The target was a predicted nuclease of the RNase H fold, HicB family, from Acidaminococcaceae, or possibly one domain of it.

Target sequence: MKDINFYMNLDYPYEITPEEDSGYHAEIPLLPGCIAHGETEEEALQYLNVAKCEWISGMLERHIPIPQPPYKVISVSHNWKRTGR

Starting nanobody, numbered sequentially along the chain: QVQLQESGGGLVQAGGSLRLSCAASGRTSRIYGMGWFRQAPGKEREFVATIWLRHGRTYYTDSVKGRFTISRDNAKNTVYLQMNSLKPDDTAVYYCAALNPGYANIGFPDGYDYWGQGTQVTVSS

Co-folded model of the target and the binder:
């Protein structure tokens, strides 16, 4: 059975973008609506991890299929993409 | 506190168009995003569309893509939902919702901090 731990260990690509005024917007495109905002990149990524957990939990509760990333779990994020968690 | 006021609901024939408005008042400087949910009788409130007020990025549920457009007027603290090619299945009470900065799952009602009272949209066949 695929539970919260299964999905939290998958490598979902994310995007982080500076806001016009201050702070950073972060989102996981494969999980539509999973978003965060922080005053620093690190804060935004911390909030994004919380949002990911809540997004996945909400879908599991509702029995809605959860998309998986197009490749296997990869623990390294900083050569070409950054990952949640 | 933030208050949300919807307007623009009504009765329309299938294939027609309707434009909803949601005006925010109060402590609006904290609002990060605004959007729309809808609820048909006997169903759960479902996500329709959300827009980020700072950079204008939009999100839609699949069933409304290409027919509905969400837009913003930040000077008026107002968002709009342009609904084209309306179908009887679009009949629902439409609720405006807003969220503070931090984190959210915008596809669920729990991700939103403020709610309007709702406006009825009825699409006749």
């Amino acid at each position: 059975m695929k539970d919260i731990n299964f999905y939290m260990n998958l490598d979902y690509p994310y995007e982080i973008t500076p806001e016009e005024d201050s702070g950073y917007h972060a989102e996981i495109p494969l999980l539509p609506g999973c978003i965060a905002h922080g005053e620093t990149e690190e804060e935004a990524l911390q909030y994004l991890n919380v949002a990911k957990c809540e997004w996945i939990s909400g879908m599991l509760e509702r029995h809605i299929p959860i998309p998986q990333p197009p490749y296997k779990v990869i623990s390294v994020s900083h050569n070409w993409k950054r990952t949640g968690r | 506190q933030v208050q949300l006021q919807e307007s623009g609901g009504g009765l329309v024939q299938a294939g027609g168009s309707l434009r909803l408005s949601c005006a925010a008042s109060g402590r609006t400087s904290r609002i990060y995003g605004m959007g729309w949910f809808r609820q048909a009788p006997g169903k759960e409130r479902e996500f329709v569309a959300t827009i980020w007020l700072r950079h204008g990025r939009t999100y839609y549920t699949d069933s409304v893509k290409g027919r509905f457009t969400i837009s913003r007027d930040n000077a008026k603290n107002t968002v709009y939902l342009q609904m084209n090619s309306l179908k009887p299945d679009d009949t629902a009470v439409y609720y405006c919702a807003a969220l503070n900065p931090g984190y959210a799952n915008i596809g669920f009602p729990d991700g939103y901090d403020y709610w309007g009272q709702g406006t009825q949209v009825t699409v006749s066949s």

All structures and outcomes here were computed rather than measured, with each effect resting on a prediction of interface quality.

The first variant, P109W, replaced a proline in the nanobody's CDR3. The starting design, which served as the baseline, could not be placed reliably on the target, so Pro109 had no known partners. The variant was an equivalent predicted binder. Its position also remained uncertain despite the large aromatic side chain.

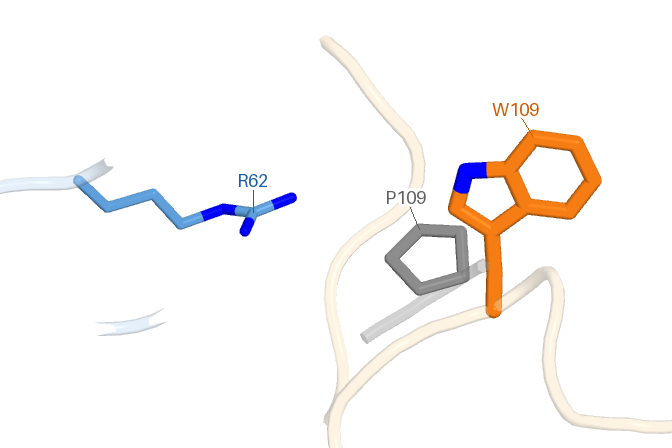
The P109W swap near target Arg62, with the old side chain in gray, the new one in orange and target residues in blue. Here and below, any dashes link polar atoms that lie close in one sampled model; the discussion ignores those that don't recur across predictions.

G102R put a long, positively charged side chain in place of a CDR3 glycine with no assignable contacts. Predicted binding was essentially unchanged, and no dependable binding mode emerged.

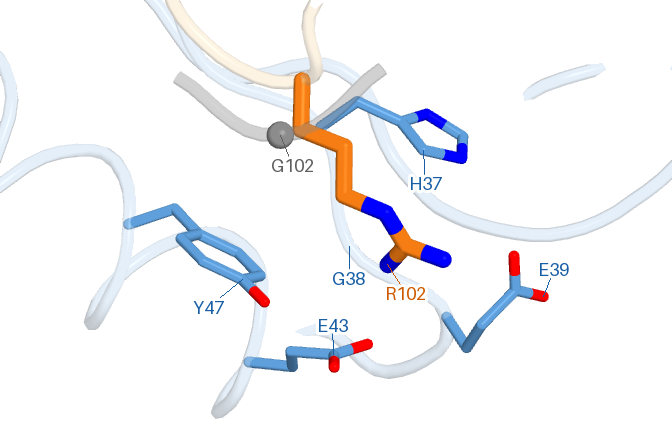
G102R with target His37, Gly38, Glu39, Glu43 and Tyr47.

Y32D+P101Y made a CDR1 tyrosine acidic and a CDR3 proline aromatic; neither original residue had established partners. The result was a comparable predicted binder, still without a settled orientation.

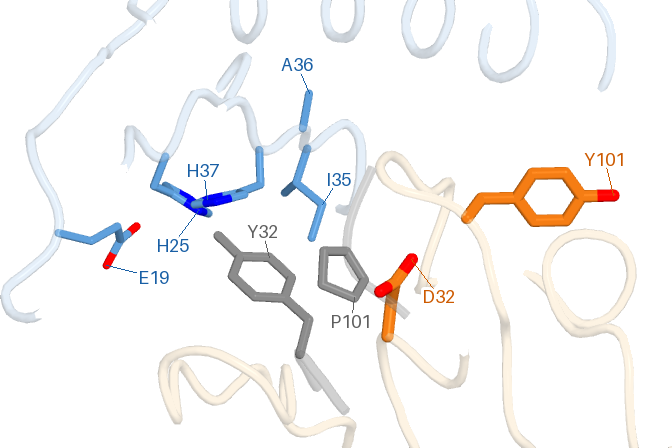
Y32D+P101Y with target Glu19, His25, Ile35, Ala36 and His37.

N105M exchanged the polar Asn105 of CDR3, whose contacts were unknown, for a flexible hydrophobic residue. This variant was neither a better nor a poorer predicted binder, and the complex stayed ill defined.

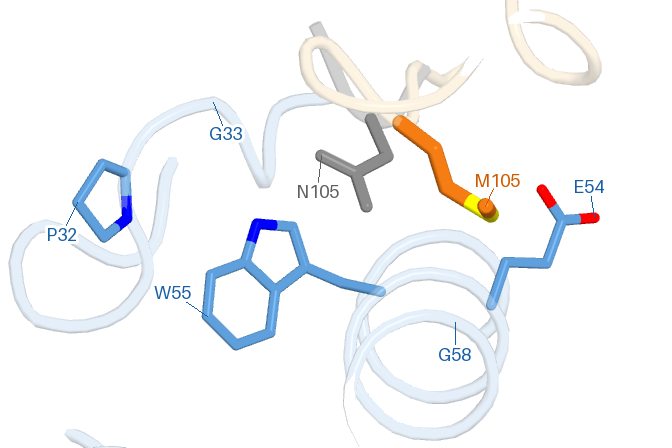
N105M with target Pro32, Gly33, Glu54, Trp55 and Gly58.

Y103S removed the ring of Tyr103, another CDR3 residue with undetermined partners. The prediction hardly moved. With neither design reliably docked, this said little about the ring's value in a formed interface.

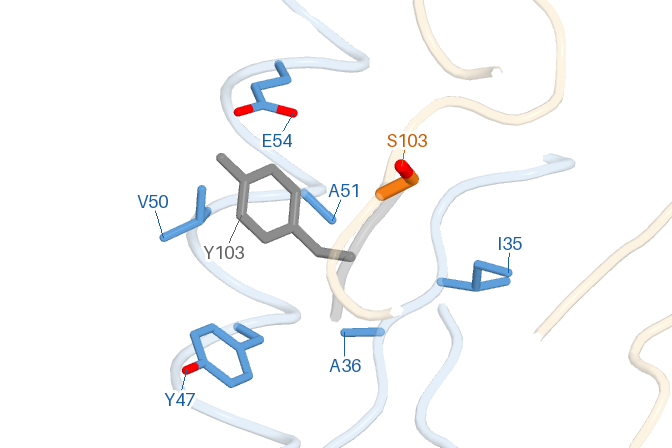
Y103S with target Ile35, Ala36, Tyr47, Val50, Ala51 and Glu54.

Y32K+N105T placed a positive charge in CDR1 and a small branched residue in CDR3, again at positions without known contacts. The variant matched the baseline as a predicted binder and was just as hard to place.

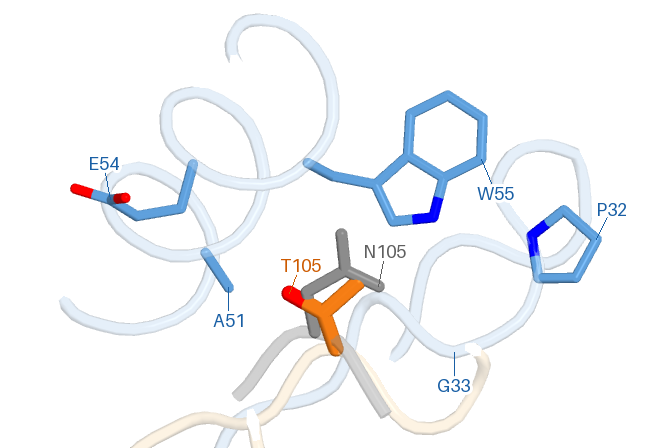
The N105T swap with target Pro32, Gly33, Ala51, Glu54 and Trp55.

G102P replaced the flexible CDR3 Gly102, which had no defined partners, with proline. This gave a better predicted binder and became the baseline. The nanobody now docked in a credible orientation, with Pro102 lying against target Tyr47 and forming a main-chain hydrogen bond with the backbone of target His37. Because arginine had not helped here, the gain probably came from the proline ring, which could both restrain the loop and offer a compact nonpolar surface to the tyrosine.

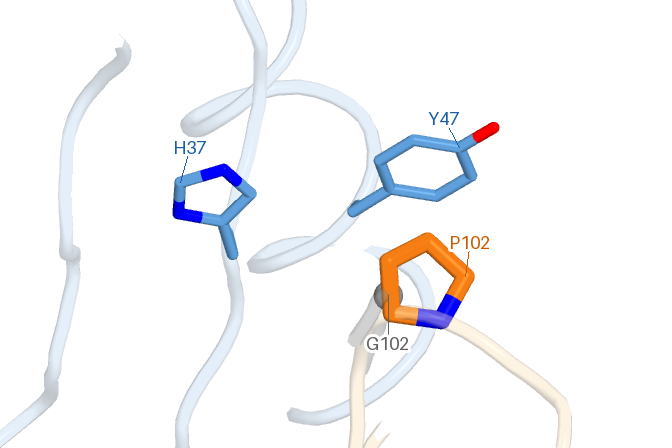
G102P with target His37 and Tyr47.

L99V+N105F changed CDR3 Leu99, which had no persistent target contact, and Asn105, which now rested on target Trp55. The pair yielded a similar predicted binder and was not kept. Val99 stayed out of contact, while Phe105 spread across target Glu54, Trp55, Gly58 and Met59.

In CDR2, Arg54 gained a hydrogen bond to the target Ser22 backbone and contact with target His37. Binder His55 left His37 and hydrogen-bonded to target His25, and binder Arg57 lost its salt bridge to target Glu19. Broader coverage at position 105 thus brought no net benefit, perhaps because other changes offset it.

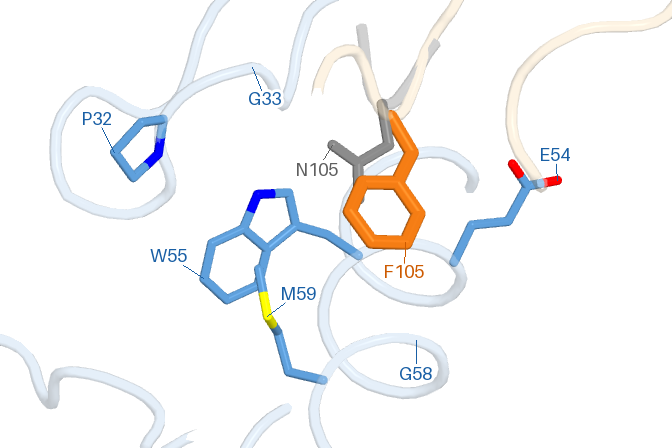
The N105F swap with target Pro32, Gly33, Glu54, Trp55, Gly58 and Met59.

A104G+N105P altered adjacent CDR3 residues: Ala104 was hydrogen-bonded backbone to backbone with target Ile35, and Asn105 touched target Trp55. The variant was a better predicted binder, so both swaps were carried forward. Gly104 preserved the hydrogen bond, and Pro105 met helical Glu54 as well as Trp55 on the target. A pliable glycine beside a rigid proline may have helped the loop fit between strand and helix, although the two contributions could not be separated.

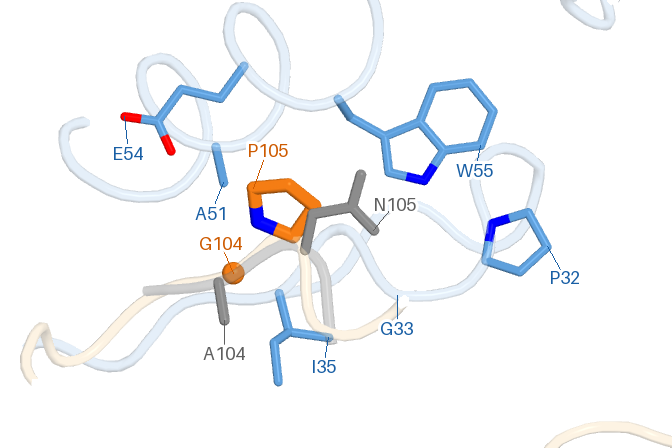
A104G+N105P with target Pro32, Gly33, Ile35, Ala51, Glu54 and Trp55.

G107I added a branched hydrophobic side chain at CDR3 Gly107, which had made no lasting contact. A better predicted binder resulted and took over as the baseline. Ile107 leaned against target Trp55, and likely helped by covering more of its indole ring, a surface well suited to aliphatic partners.

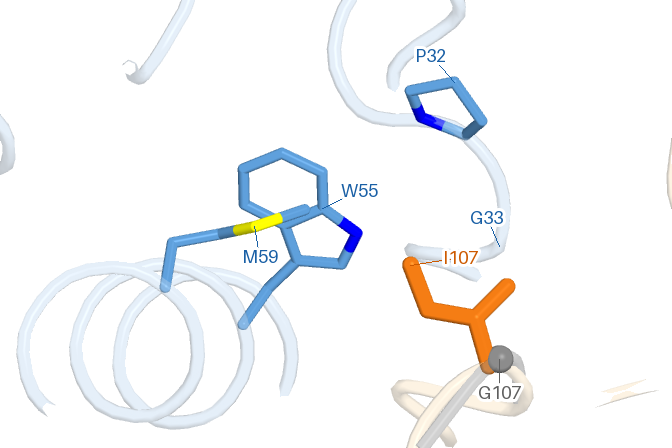
G107I with target Pro32, Gly33, Trp55 and Met59.

F108L+D110E acted further along CDR3. Phe108 had covered target Trp55, Gly58, Met59 and Arg62, while Asp110 formed a salt bridge with Arg62 and sat near the like-charged target Glu61. Together the swaps made a better predicted binder, and both were retained. Leu108 touched only Gly58 in this model, and Glu110 kept both the salt bridge and the acidic neighbor. The contacts did not explain the gain. A smaller hydrophobe may have fitted the helix more easily, or the longer acid may have reached Arg62 more comfortably, but neither swap was tested alone.

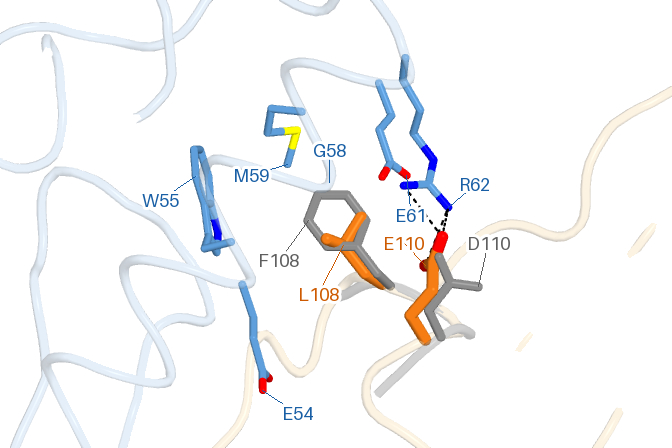
F108L+D110E with target Glu54, Trp55, Gly58, Met59, Glu61 and Arg62.

I106L shifted the branch point of CDR3 Ile106, which lay against target Gly33 and Ile35 and shared a backbone hydrogen bond with that glycine. The new baseline came from this swap, as it was a better predicted binder. Leu106 kept the same partners, and the differences appeared in and around CDR2. Binder Arg57 left target His25 and formed a salt bridge with target Glu27, binder Tyr59 moved from target Ile35 to Pro32 and Gly33, and binder Arg54 lost a hydrogen bond to target Ser22. A subtle reseating of the nanobody may have been responsible.

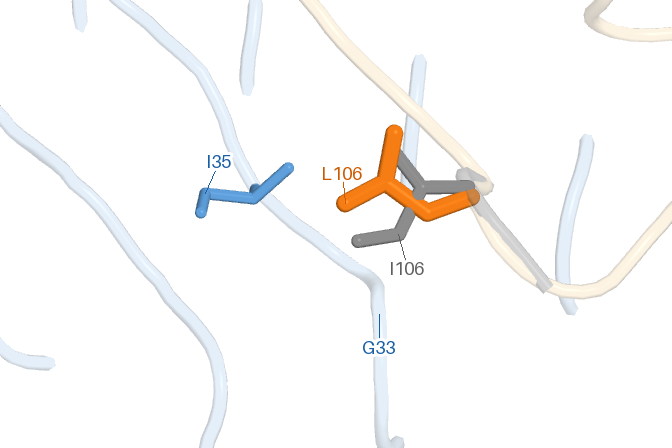
I106L with target Gly33 and Ile35.

R30S removed a positive charge from CDR1, where Arg30 had not consistently touched the target. As a predicted binder, the variant was level with the baseline and was set aside. Ser30 also stayed clear, consistent with a position outside the interface.

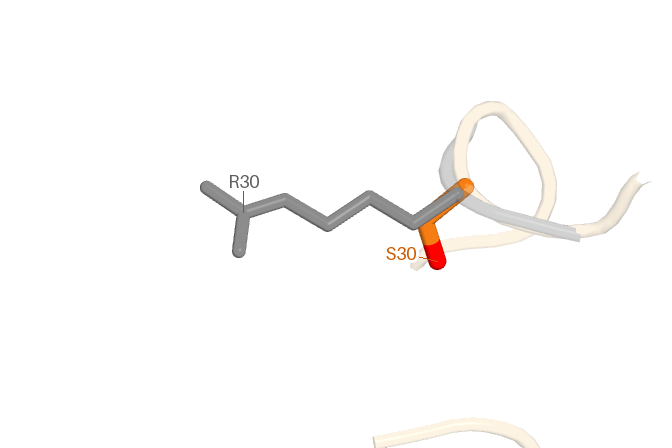
R30S, with no target residue close enough to be drawn.

N100T exchanged one small polar residue for another at CDR3 Asn100, which lacked a regular partner. It produced an equivalent predicted binder and was not adopted. Thr100 did not engage the target either, which probably explained the indifference.

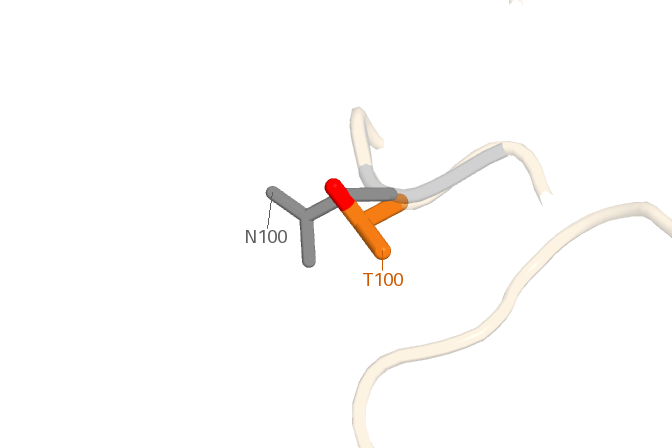
N100T, with no target residue near enough to be shown.

G33A+L106V enlarged the nanobody's own Gly33, a CDR1 residue without stable target contact, and shortened Leu106, which touched target Gly33 and Ile35. Predicted binding stayed about the same, as did the baseline. Ala33 remained out of contact, and Val106 kept both partners and the backbone hydrogen bond. Binder Tyr59 returned to target Ile35 and released Pro32, while binder Arg54 lost a salt bridge with target Asp21. Since valine branches as isoleucine does, branching alone seemed unlikely to explain leucine's earlier advantage, though the accompanying swap clouded the comparison.

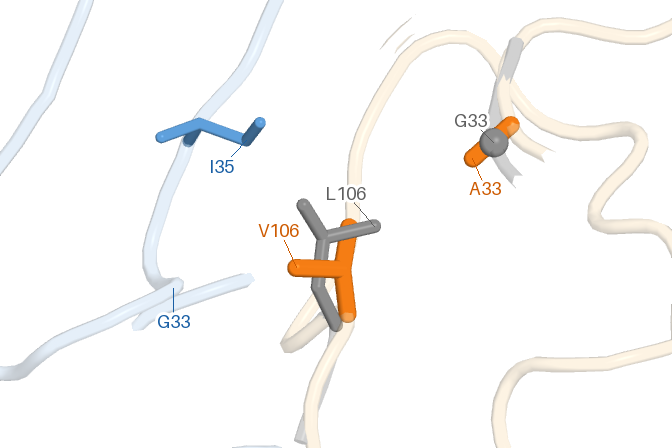
G33A+L106V with target Gly33 and Ile35.

Y32H put a smaller ring at CDR1 Tyr32, which had rested against target His37. The variant proved a comparable predicted binder and was not taken forward. His32 made no sustained contact, suggesting that the tyrosine's interaction contributed little.

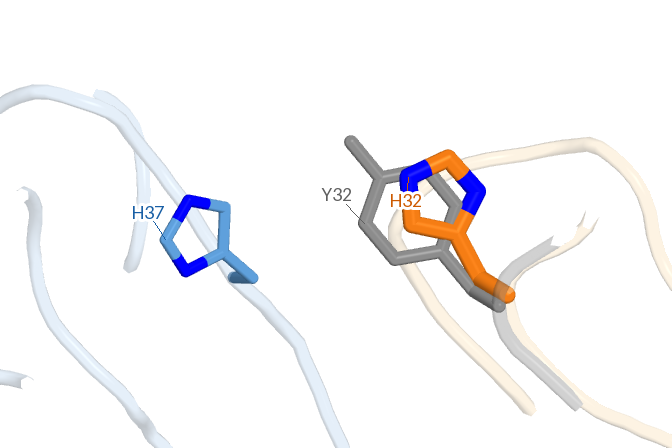
Y32H with target His37.

P105M replaced CDR3 Pro105, which sat against target Glu54 and Trp55, with methionine. This was a poorer predicted binder, and the proline stayed. Met105 reached the same partners, but binder Leu108 lost the contact it had by then with target Trp55. Proline therefore probably mattered for shaping the loop and positioning its neighbors, which a flexible side chain would do less well.

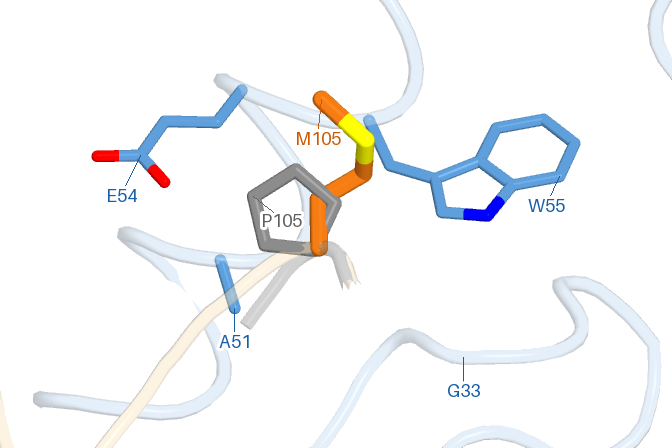
P105M with target Gly33, Ala51, Glu54 and Trp55.

The best design overall carried G102P+A104G+N105P+I106L+G107I+F108L+D110E, all in CDR3. It was a far better predicted binder than the starting nanobody, and its interface was modelled with confidence.

Final sequence: QVQLQESGGGLVQAGGSLRLSCAASGRTSRIYGMGWFRQAPGKEREFVATIWLRHGRTYYTDSVKGRFTISRDNAKNTVYLQMNSLKPDDTAVYYCAALNPPYGPLILPEGYDYWGQGTQVTVSS

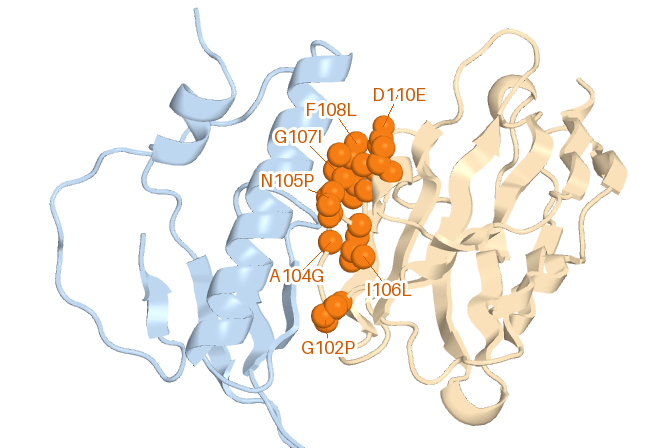
The final complex, with the target in pale blue, the binder in pale orange and side chains that differ from the start as orange spheres.

For this target, the predictions favored a conformationally restrained CDR3 whose backbone, at binder positions 102, 104 and 106, hydrogen-bonded to target His37, Ile35 and Gly33, respectively. Proline was preferred at 102, against target Tyr47, and at 105, against target Glu54 and Trp55, with glycine at 104. Binder Tyr103 covered target Ala36, Tyr47, Val50 and Ala51, although the need for its ring was never tested in a docked design.

Aliphatic side chains suited the next stretch: leucine at 106 on target Gly33 and Ile35, isoleucine at 107 on Pro32, Trp55 and Met59, and leucine at 108 on Trp55, Gly58 and Arg62. An acid at binder position 110 paired with target Arg62 despite the nearby Glu61. In and around CDR2, binder Arg54 formed salt bridges with target Glu19 and Asp21, and binder Arg57 with target Glu27. The nanobody's Trp52, His55 and Tyr59 lay against target Ile35, His25 and the Pro32–Gly33 loop, respectively, though none of these CDR2-region residues was varied.

The predictions argued against leaving binder position 102 or 107 as glycine, against trading Pro105 for flexible methionine, and against adding aromatic bulk merely for wider contact. They showed no benefit from the swaps tried at binder positions 30, 32, 33, 99 and 100, which lay at the margin of the interface or outside it.